This site on an AAA ATPase from Bacillota posed a problem of mixed chemistry. Its largely helical surface scattered small hydrophobic patches among charged and polar side chains, so a nanobody had to cover the former while replacing the hydrogen bonds that the latter made with water. All structures and outcomes here were computed, and experiments might show different binding effects.

Target sequence: MSTTFLLENYAKRLRLPAIKRVYKEMAHDAAERQIPYEEFLLALLEQEVQQRDANQIASRIKHAKFPSVKTLDQYEFSAIPSLNKPKLLQLARCEYIEKAENIMFIGNSGTGKTHLSIALGKEACHHGYSVQFWTAAKICNELMEAQSQKRILQLEKQWLKTDLIILDEVGFVPLSRTGAELLFQFCAVRYEKGSMIITSNLEFADWTQIFKDEQMTSALVDRLTHRAHIFAMNGDSYRFKQSIQRS

Starting nanobody: EVQLVESGGGVVQPGGSLRLSCAASGFKISEYTLNWYRQAAGIERELIASIGSGGMIFYADSVKGRFTISRDNSENTMYLQMNSLRAEDTGLYYCVKGPQGRRRRKSNPAVWGQGTLVTVSS

Predicted structure:
Amino acid sequence: MSTTFLLENYAKRLRLPAIKRVYKEMAHDAAERQIPYEEFLLALLEQEVQQRDANQIASRIKHAKFPSVKTLDQYEFSAIPSLNKPKLLQLARCEYIEKAENIMFIGNSGTGKTHLSIALGKEACHHGYSVQFWTAAKICNELMEAQSQKRILQLEKQWLKTDLIILDEVGFVPLSRTGAELLFQFCAVRYEKGSMIITSNLEFADWTQIFKDEQMTSALVDRLTHRAHIFAMNGDSYRFKQSIQRS
Amino acid sequence: EVQLVESGGGVVQPGGSLRLSCAASGFKISEYTLNWYRQAAGIERELIASIGSGGMIFYADSVKGRFTISRDNSENTMYLQMNSLRAEDTGLYYCVKGPQGRRRRKSNPAVWGQGTLVTVSS
Repeated sequence: MSTTFLLENYAKRLRLPAIKRVYKEMAHDAAERQIPYEEFLLALLEQEVQQRDANQIASRIKHAKFPSVKTLDQYEFSAIPSLNKPKLLQLARCEYIEKAENIMFIGNSGTGKTHLSIALGKEACHHGYSVQFWTAAKICNELMEAQSQKRILQLEKQWLKTDLIILDEVGFVPLSRTGAELLFQFCAVRYEKGSMIITSNLEFADWTQIFKDEQMTSALVDRLTHRAHIFAMNGDSYRFKQSIQRS
Repeated sequence: EVQLVESGGGVVQPGGSLRLSCAASGFKISEYTLNWYRQAAGIERELIASIGSGGMIFYADSVKGRFTISRDNSENTMYLQMNSLRAEDTGLYYCVKGPQGRRRRKSNPAVWGQGTLVTVSS
């Protein structure tokens, strides 16, 4: 029974796949460079830690359920010259998540709102944050199903412990009165506690078409925009910027 | 106030060379594993090189023999020497300080630089 066989068997048994993969080459290099035994052992352990960190990133991306792979450098910023590229690149540092601030992309379909939301969401996964991606229709269906199954508090806890929630396509389909009320409750629970990225093809003045209750709509918009970074993704960028007060 | 700032990216012909720098502030690079990642458009990020706290080095197969990672502890700076560059090396290059153990989930994230663009074009 060889030393190699025992080493690889123990590495498998102890769940050390990085060490199993690299130990032969690293042992050869360590012998050539006369590396102390403790430094060699440290280097093997560092490889395993690094592999586990990479696996955690991949797991966060997988669990977020992004619909596609999109990056910020793929986005054609020249298509919307008024878009503040330096501000978007600053947001990719994810400092807004620590502050529980929101990001909102508002404008016509086909301007890349979903692209930017995915790119920023994946950036958050790389920075160690948990993310969930939902379309507005899908989350409303989930909320109504959870209510009928008496799981609302369970789903609420899941939302609260997630660092970033992406709500895509708000306003693409109308919501039931019950769905709108539940979505309002979930957004309200996150207010000042967690970050959201929201995309919509409707200007805020038209959100009453979605929620059907002027008072609830006004309260929701006030909360979502209170600590928010808002981007107009069309020729409306100037009007959105001037209509939104900043503290 | 931990920061990582990459520099040295640019446009280069296939077969050419570039040297990337990663200047660190707010911590001593000798105490951590530091990494280089790259991201080509539309592809998930790839770990390409690392240097451990004790100085042991790892390379991904895709860059082994062509790239050399190093560090200067007195300048608190890590480097990536890239030789024999190919079109598939085009992408954003990030330096990264990994999280140190498990403290608090939200209070100890990995620290990423902003990236430096490398374009290899014929």

Numbering runs sequentially along each chain, without an antibody scheme. Initially, the binder's CDR2 lay against target Met26, Glu46 and Gln47, while its framework formed salt bridges with Glu25, Lys122 and Glu123. Each trial modified the best design so far, called the incumbent.

## Trial 1: S50R+G54Y

Relative to the incumbent, S50R+G54Y greatly weakened the predicted association with the target. In CDR2, Ser50 had hydrogen-bonded to target Gln50, and Gly54 had grazed Glu39, Leu42 and Glu46. The variant could not be placed reliably. Crowding was plausible, but this trial could not separate the two mutations.

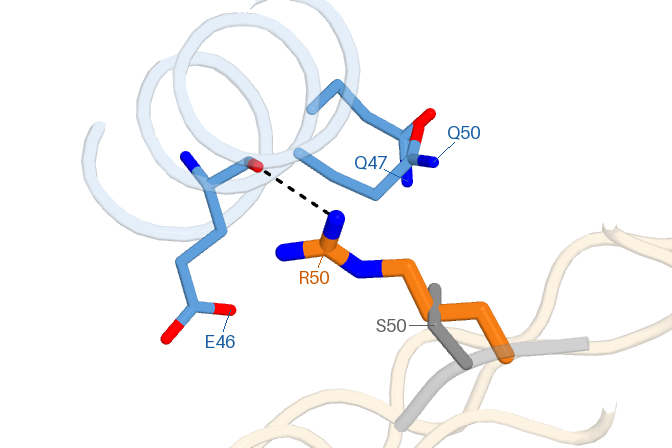
S50R is shown with the old side chain gray, the new one orange, and target Glu46, Gln47 and Gln50 blue. Throughout, dashed lines are the polar contacts of just the one model drawn; the discussion ignores those that don't recur across predictions.

## Trial 2: S53A

The binder carrying S53A underperformed the incumbent in predicted binding. Ser53 of CDR2 had hydrogen-bonded to target Glu46 through both backbone and side chain. Alanine left the binding mode uncertain, probably because it lacked a hydroxyl for that carboxylate.

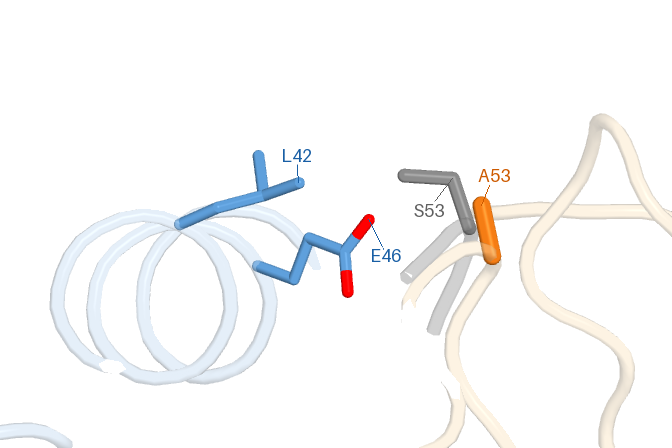
S53A is shown beside target Leu42 and Glu46.

## Trial 3: G54K+M56R

Following G54K+M56R, the binder was predicted to bind far more weakly. Met56 of CDR2 had rested on target Met26, Ile35 and Ala43, and no dependable pose remained. Putting charge on that hydrophobic patch was a possible cause, although neither mutation was tested alone.

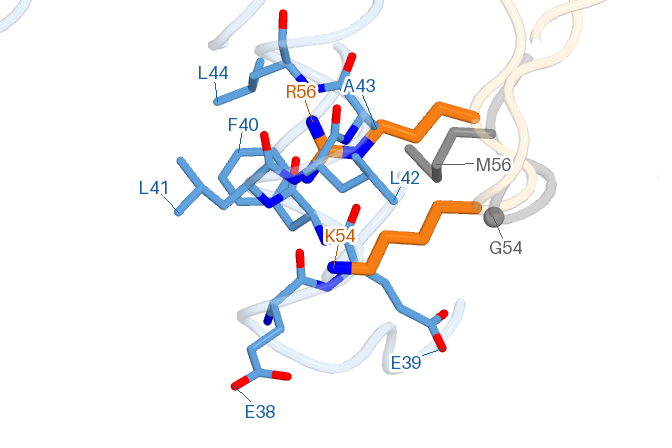
G54K+M56R is overlaid on the earlier design's pose, near target Glu39, Leu42 and Ala43.

## Trial 4: S53M

S53M weakened the modelled association relative to the incumbent. The placement again became uncertain. Methionine, like alanine, could not donate serine's side-chain hydrogen bond to target Glu46, suggesting that extra hydrophobic surface was no substitute.

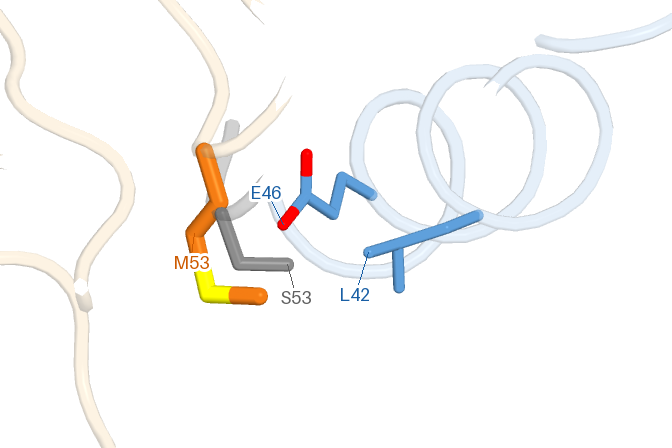
S53M appears next to target Leu42 and Glu46.

## Trial 5: S50K

With S50K, the binder fell far short of the incumbent in computed binding. No credible complex replaced the one in which Ser50 bonded to target Gln50. This single mutation suggested that the position had little tolerance for a long, charged side chain, consistent with the earlier arginine variant.

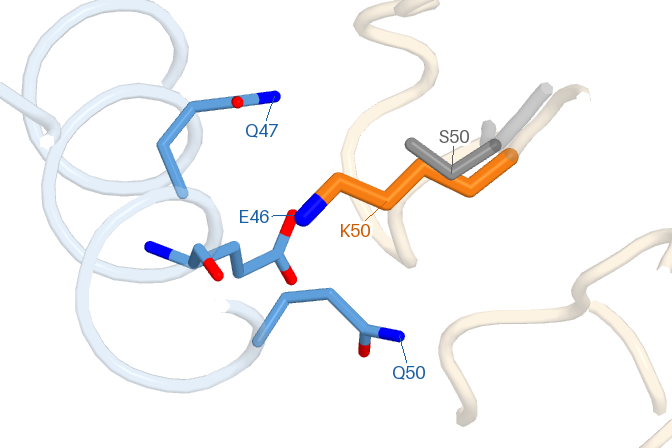
S50K is drawn with target Glu46, Gln47 and Gln50.

## Trial 6: F58W

After F58W, the binder was expected to bind more strongly, and the mutation was carried forward. Both aromatic rings at this CDR2 position lay against target Gln47, and the larger indole may have covered it better. The gain came despite binder Met56 losing contact with target Ile35.

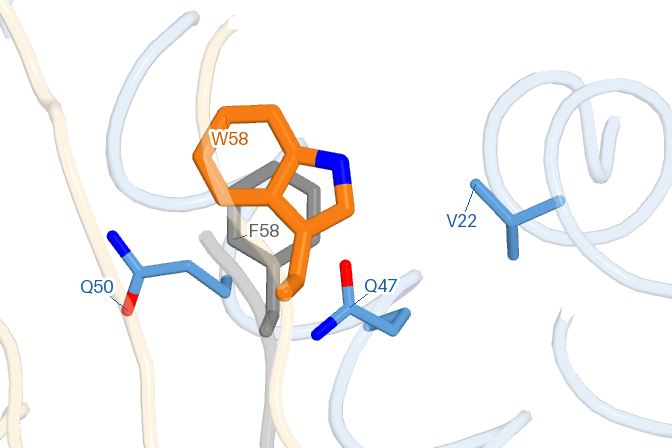
F58W is shown with target Val22, Gln47 and Gln50.

## Trial 7: M56F

Compared with the incumbent, M56F left the predicted association about the same, so methionine stayed. Phenylalanine kept the contacts with target Met26 and Ala43 and added Ala30 and Ile35. The patch apparently accepted another large hydrophobic residue without rewarding the wider coverage.

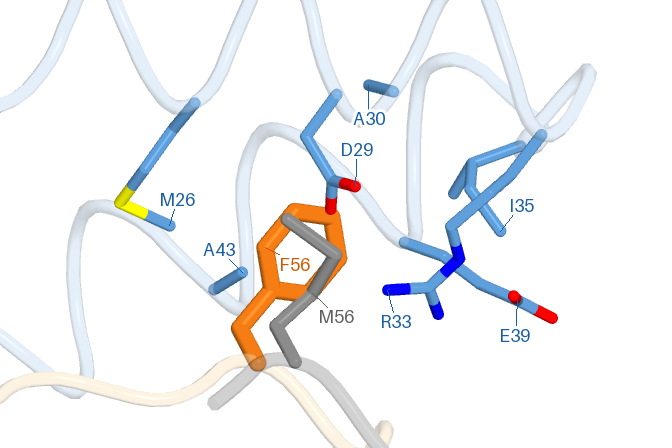
M56F appears among target Met26, Ala30, Ile35 and Ala43.

## Trial 8: R103D

The R103D variant bound far less well than the incumbent in the prediction. Arg103 of CDR3 had no persistent target partner, yet aspartate left no reliable pose. The charge reversal might have altered loop shape or longer-range electrostatics, but the contacts did not explain the loss.

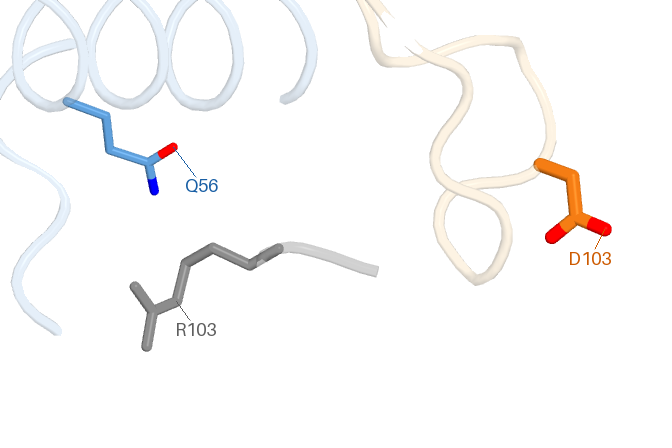
R103D is superimposed on the earlier design's pose, near target Gln56.

## Trial 9: I57T

Following I57T, predicted binding was much stronger, and the mutation joined F58W in the incumbent. Neither residue at this CDR2 position held a lasting target contact. A salt bridge appeared elsewhere, between binder Arg104 and target Glu98. The benefit was presumably indirect, since local contacts offered no explanation.

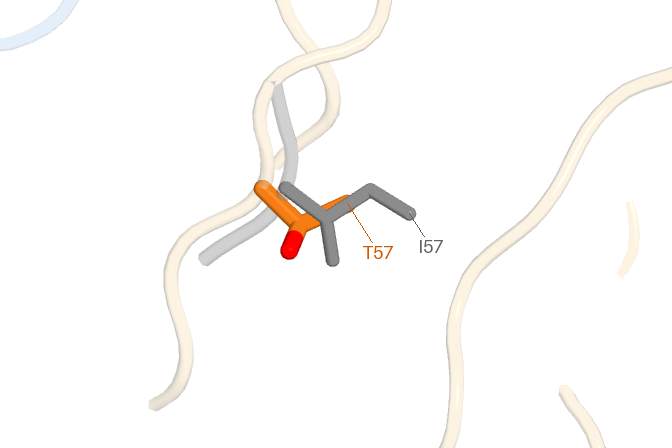
I57T is shown with no target residue close enough to draw.

## Trial 10: N35Y+Q100S

Against the incumbent, N35Y+Q100S sharply weakened the computed association. Asn35 of CDR1 had both packed against and hydrogen-bonded to target Gln50, whereas tyrosine kept only the packing. Position 100 in CDR3 had no stable contact either way.

The binder moved, gaining contacts from its Thr33 to target Glu46 and its Ala41 to Gln74, but losing the Arg104 bridge. The lost hydrogen bond was a likely contributor, though Q100S could not be excluded.

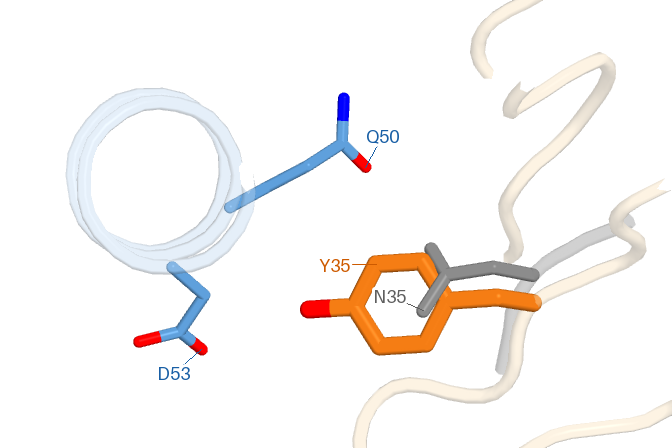
N35Y is drawn beside target Gln50 and Asp53.

## Trial 11: K106G

The binder carrying K106G roughly matched the incumbent in predicted binding, and the mutation was not kept. Lys106 of CDR3, originally paired with target Asp163, by now only brushed Glu98. Glycine made no lasting contact, and the Arg104 bridge also disappeared, suggesting that neither interaction contributed much.

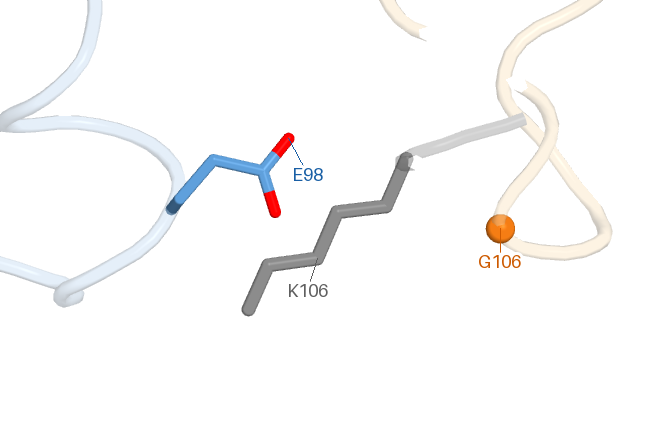
K106G is shown near target Glu98.

## Trial 12: M56T

After M56T, the binder was expected to bind much more weakly. In this incumbent, Met56 spanned target Met26, Asp29, Ala30, Ile35 and Ala43, while threonine reached only Met26 and Ala43. The binder shifted, its Glu44 traded target Val69 for Ile61, and the Arg104 bridge was lost. Given the tolerance for phenylalanine, threonine was probably too short and polar.

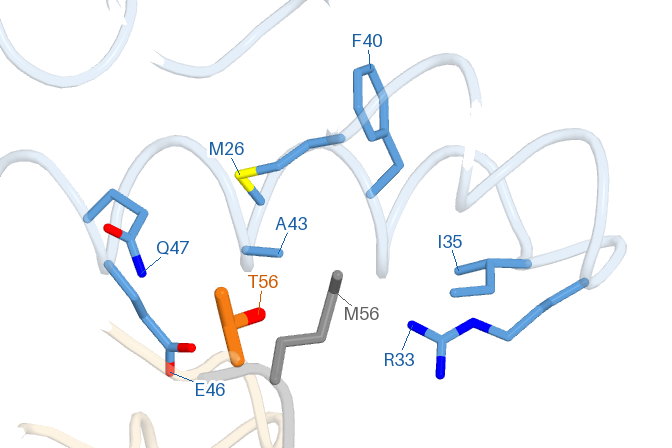
M56T appears with target Met26, Ile35 and Ala43.

## Trial 13: R104V

Relative to the incumbent, R104V scarcely altered the modelled association and was not retained. Arg104 of CDR3 had bridged to target Glu98 and leaned on Gly128 and Tyr129, whereas valine merely grazed His127. That bridge therefore seemed dispensable, and an unlikely explanation for the benefit of I57T.

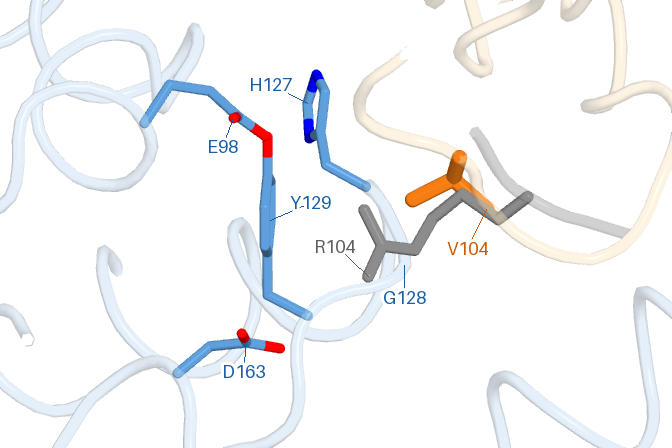
R104V is drawn with target Glu98, His127, Gly128 and Tyr129.

## Trial 14: S53L+T57K

With S53L+T57K, the binder greatly underperformed the incumbent in predicted binding. Leucine kept the backbone hydrogen bond to target Glu46 but lost the side-chain one, and position 57 still had no regular partner. As the pose changed, binder Thr33 replaced Asn35 and Leu47 in packing against target Gln50, and the Arg104 bridge broke. Both mutated positions had already proved sensitive, so either could have contributed.

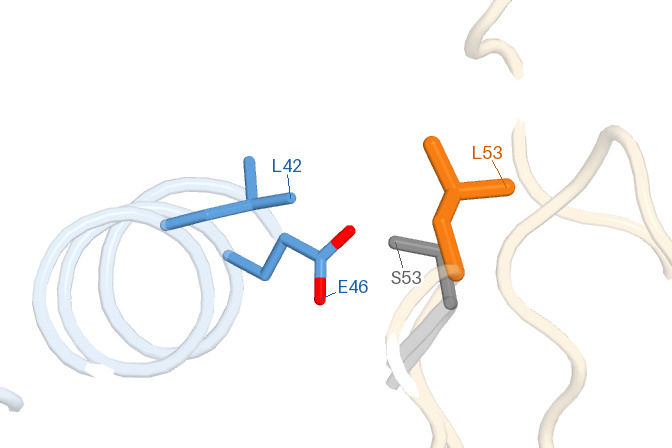
S53L is shown alongside target Leu42 and Glu46.

## Trial 15: G54R+A110Y

Following G54R+A110Y, the binder was predicted to bind more strongly, and both mutations were kept. Gly54 had only skimmed target Arg33 and Glu46, but arginine lay along Glu39 and Leu42 and formed a salt bridge with Glu39. In CDR3, Ala110 had just reached target His127, while tyrosine covered Ile57, His127 and Gly128. Binder Thr33 also settled against target Gln50. Charge pairing and aromatic packing both plausibly helped, but their shares were unresolved.

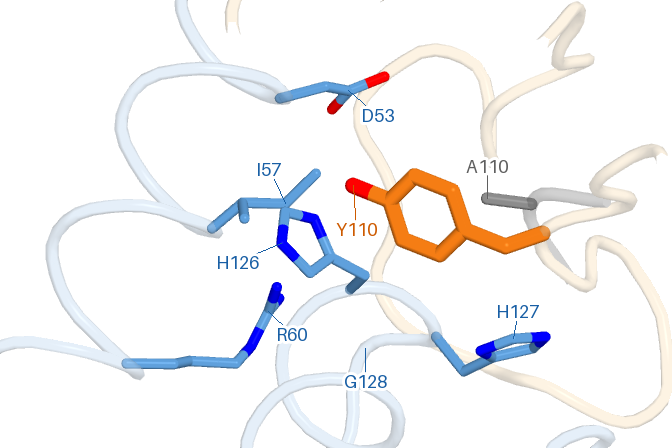
A110Y appears among target Ile57, His127 and Gly128.

## Trial 16: Q100R

Q100R left the computed association essentially unchanged from the incumbent and was not adopted. Binder Gln100 had by now acquired a backbone hydrogen bond to target Asp53, whereas arginine held no consistent contact. Binder Trp58 gained packing with target Gln51 while Met56 lost Ile35, so small changes may have cancelled.

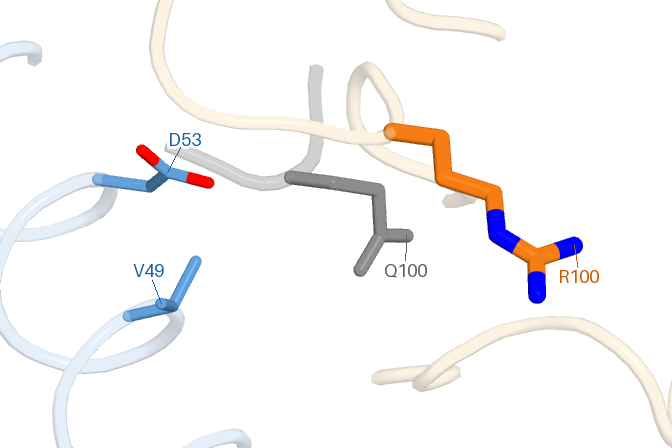
Q100R is shown near target Val49 and Asp53.

## The resulting design

The best design combined G54R+I57T+F58W+A110Y. Its predicted binding was far better than that of the start, and its interface was modelled with confidence.

Final sequence: EVQLVESGGGVVQPGGSLRLSCAASGFKISEYTLNWYRQAAGIERELIASIGSRGMTWYADSVKGRFTISRDNSENTMYLQMNSLRAEDTGLYYCVKGPQGRRRRKSNPYVWGQGTLVTVSS

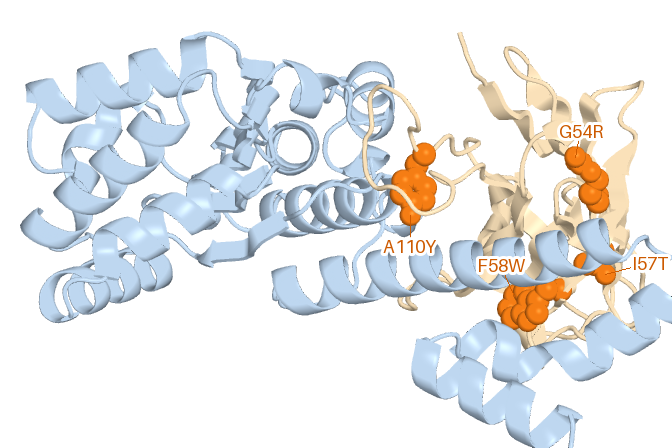
The whole final complex shows the target in pale blue and the binder in pale orange, with side chains that differ from the start as orange spheres.

## What the predictions favored

The predictions favored compact hydrogen-bonding residues along the target's polar helix: binder Ser53 for Glu46, and Asn35 and Ser50 near Gln50. Beside them, they preferred a large hydrophobic side chain at binder position 56 for the patch around Met26, and tryptophan at 58 against Gln47. Binder Arg54 and Tyr110, facing target Glu39 and His127 respectively, were favored as a pair. Framework contacts, including binder Glu44 with Lys122, Arg45 with Glu123 and Trp112 with His126, were present at both start and finish but went untested.

The predictions argued against removing the hydroxyl at binder position 53, placing a long cation at 50 or shortening 56 to threonine. Tyrosine at 35 and arginine at 56 were suspect, though tried only in pairs. Binder Arg104 and Lys106 appeared individually replaceable, whereas keeping Thr57 and avoiding aspartate at 103 mattered greatly, even though neither position held a steady contact with the target.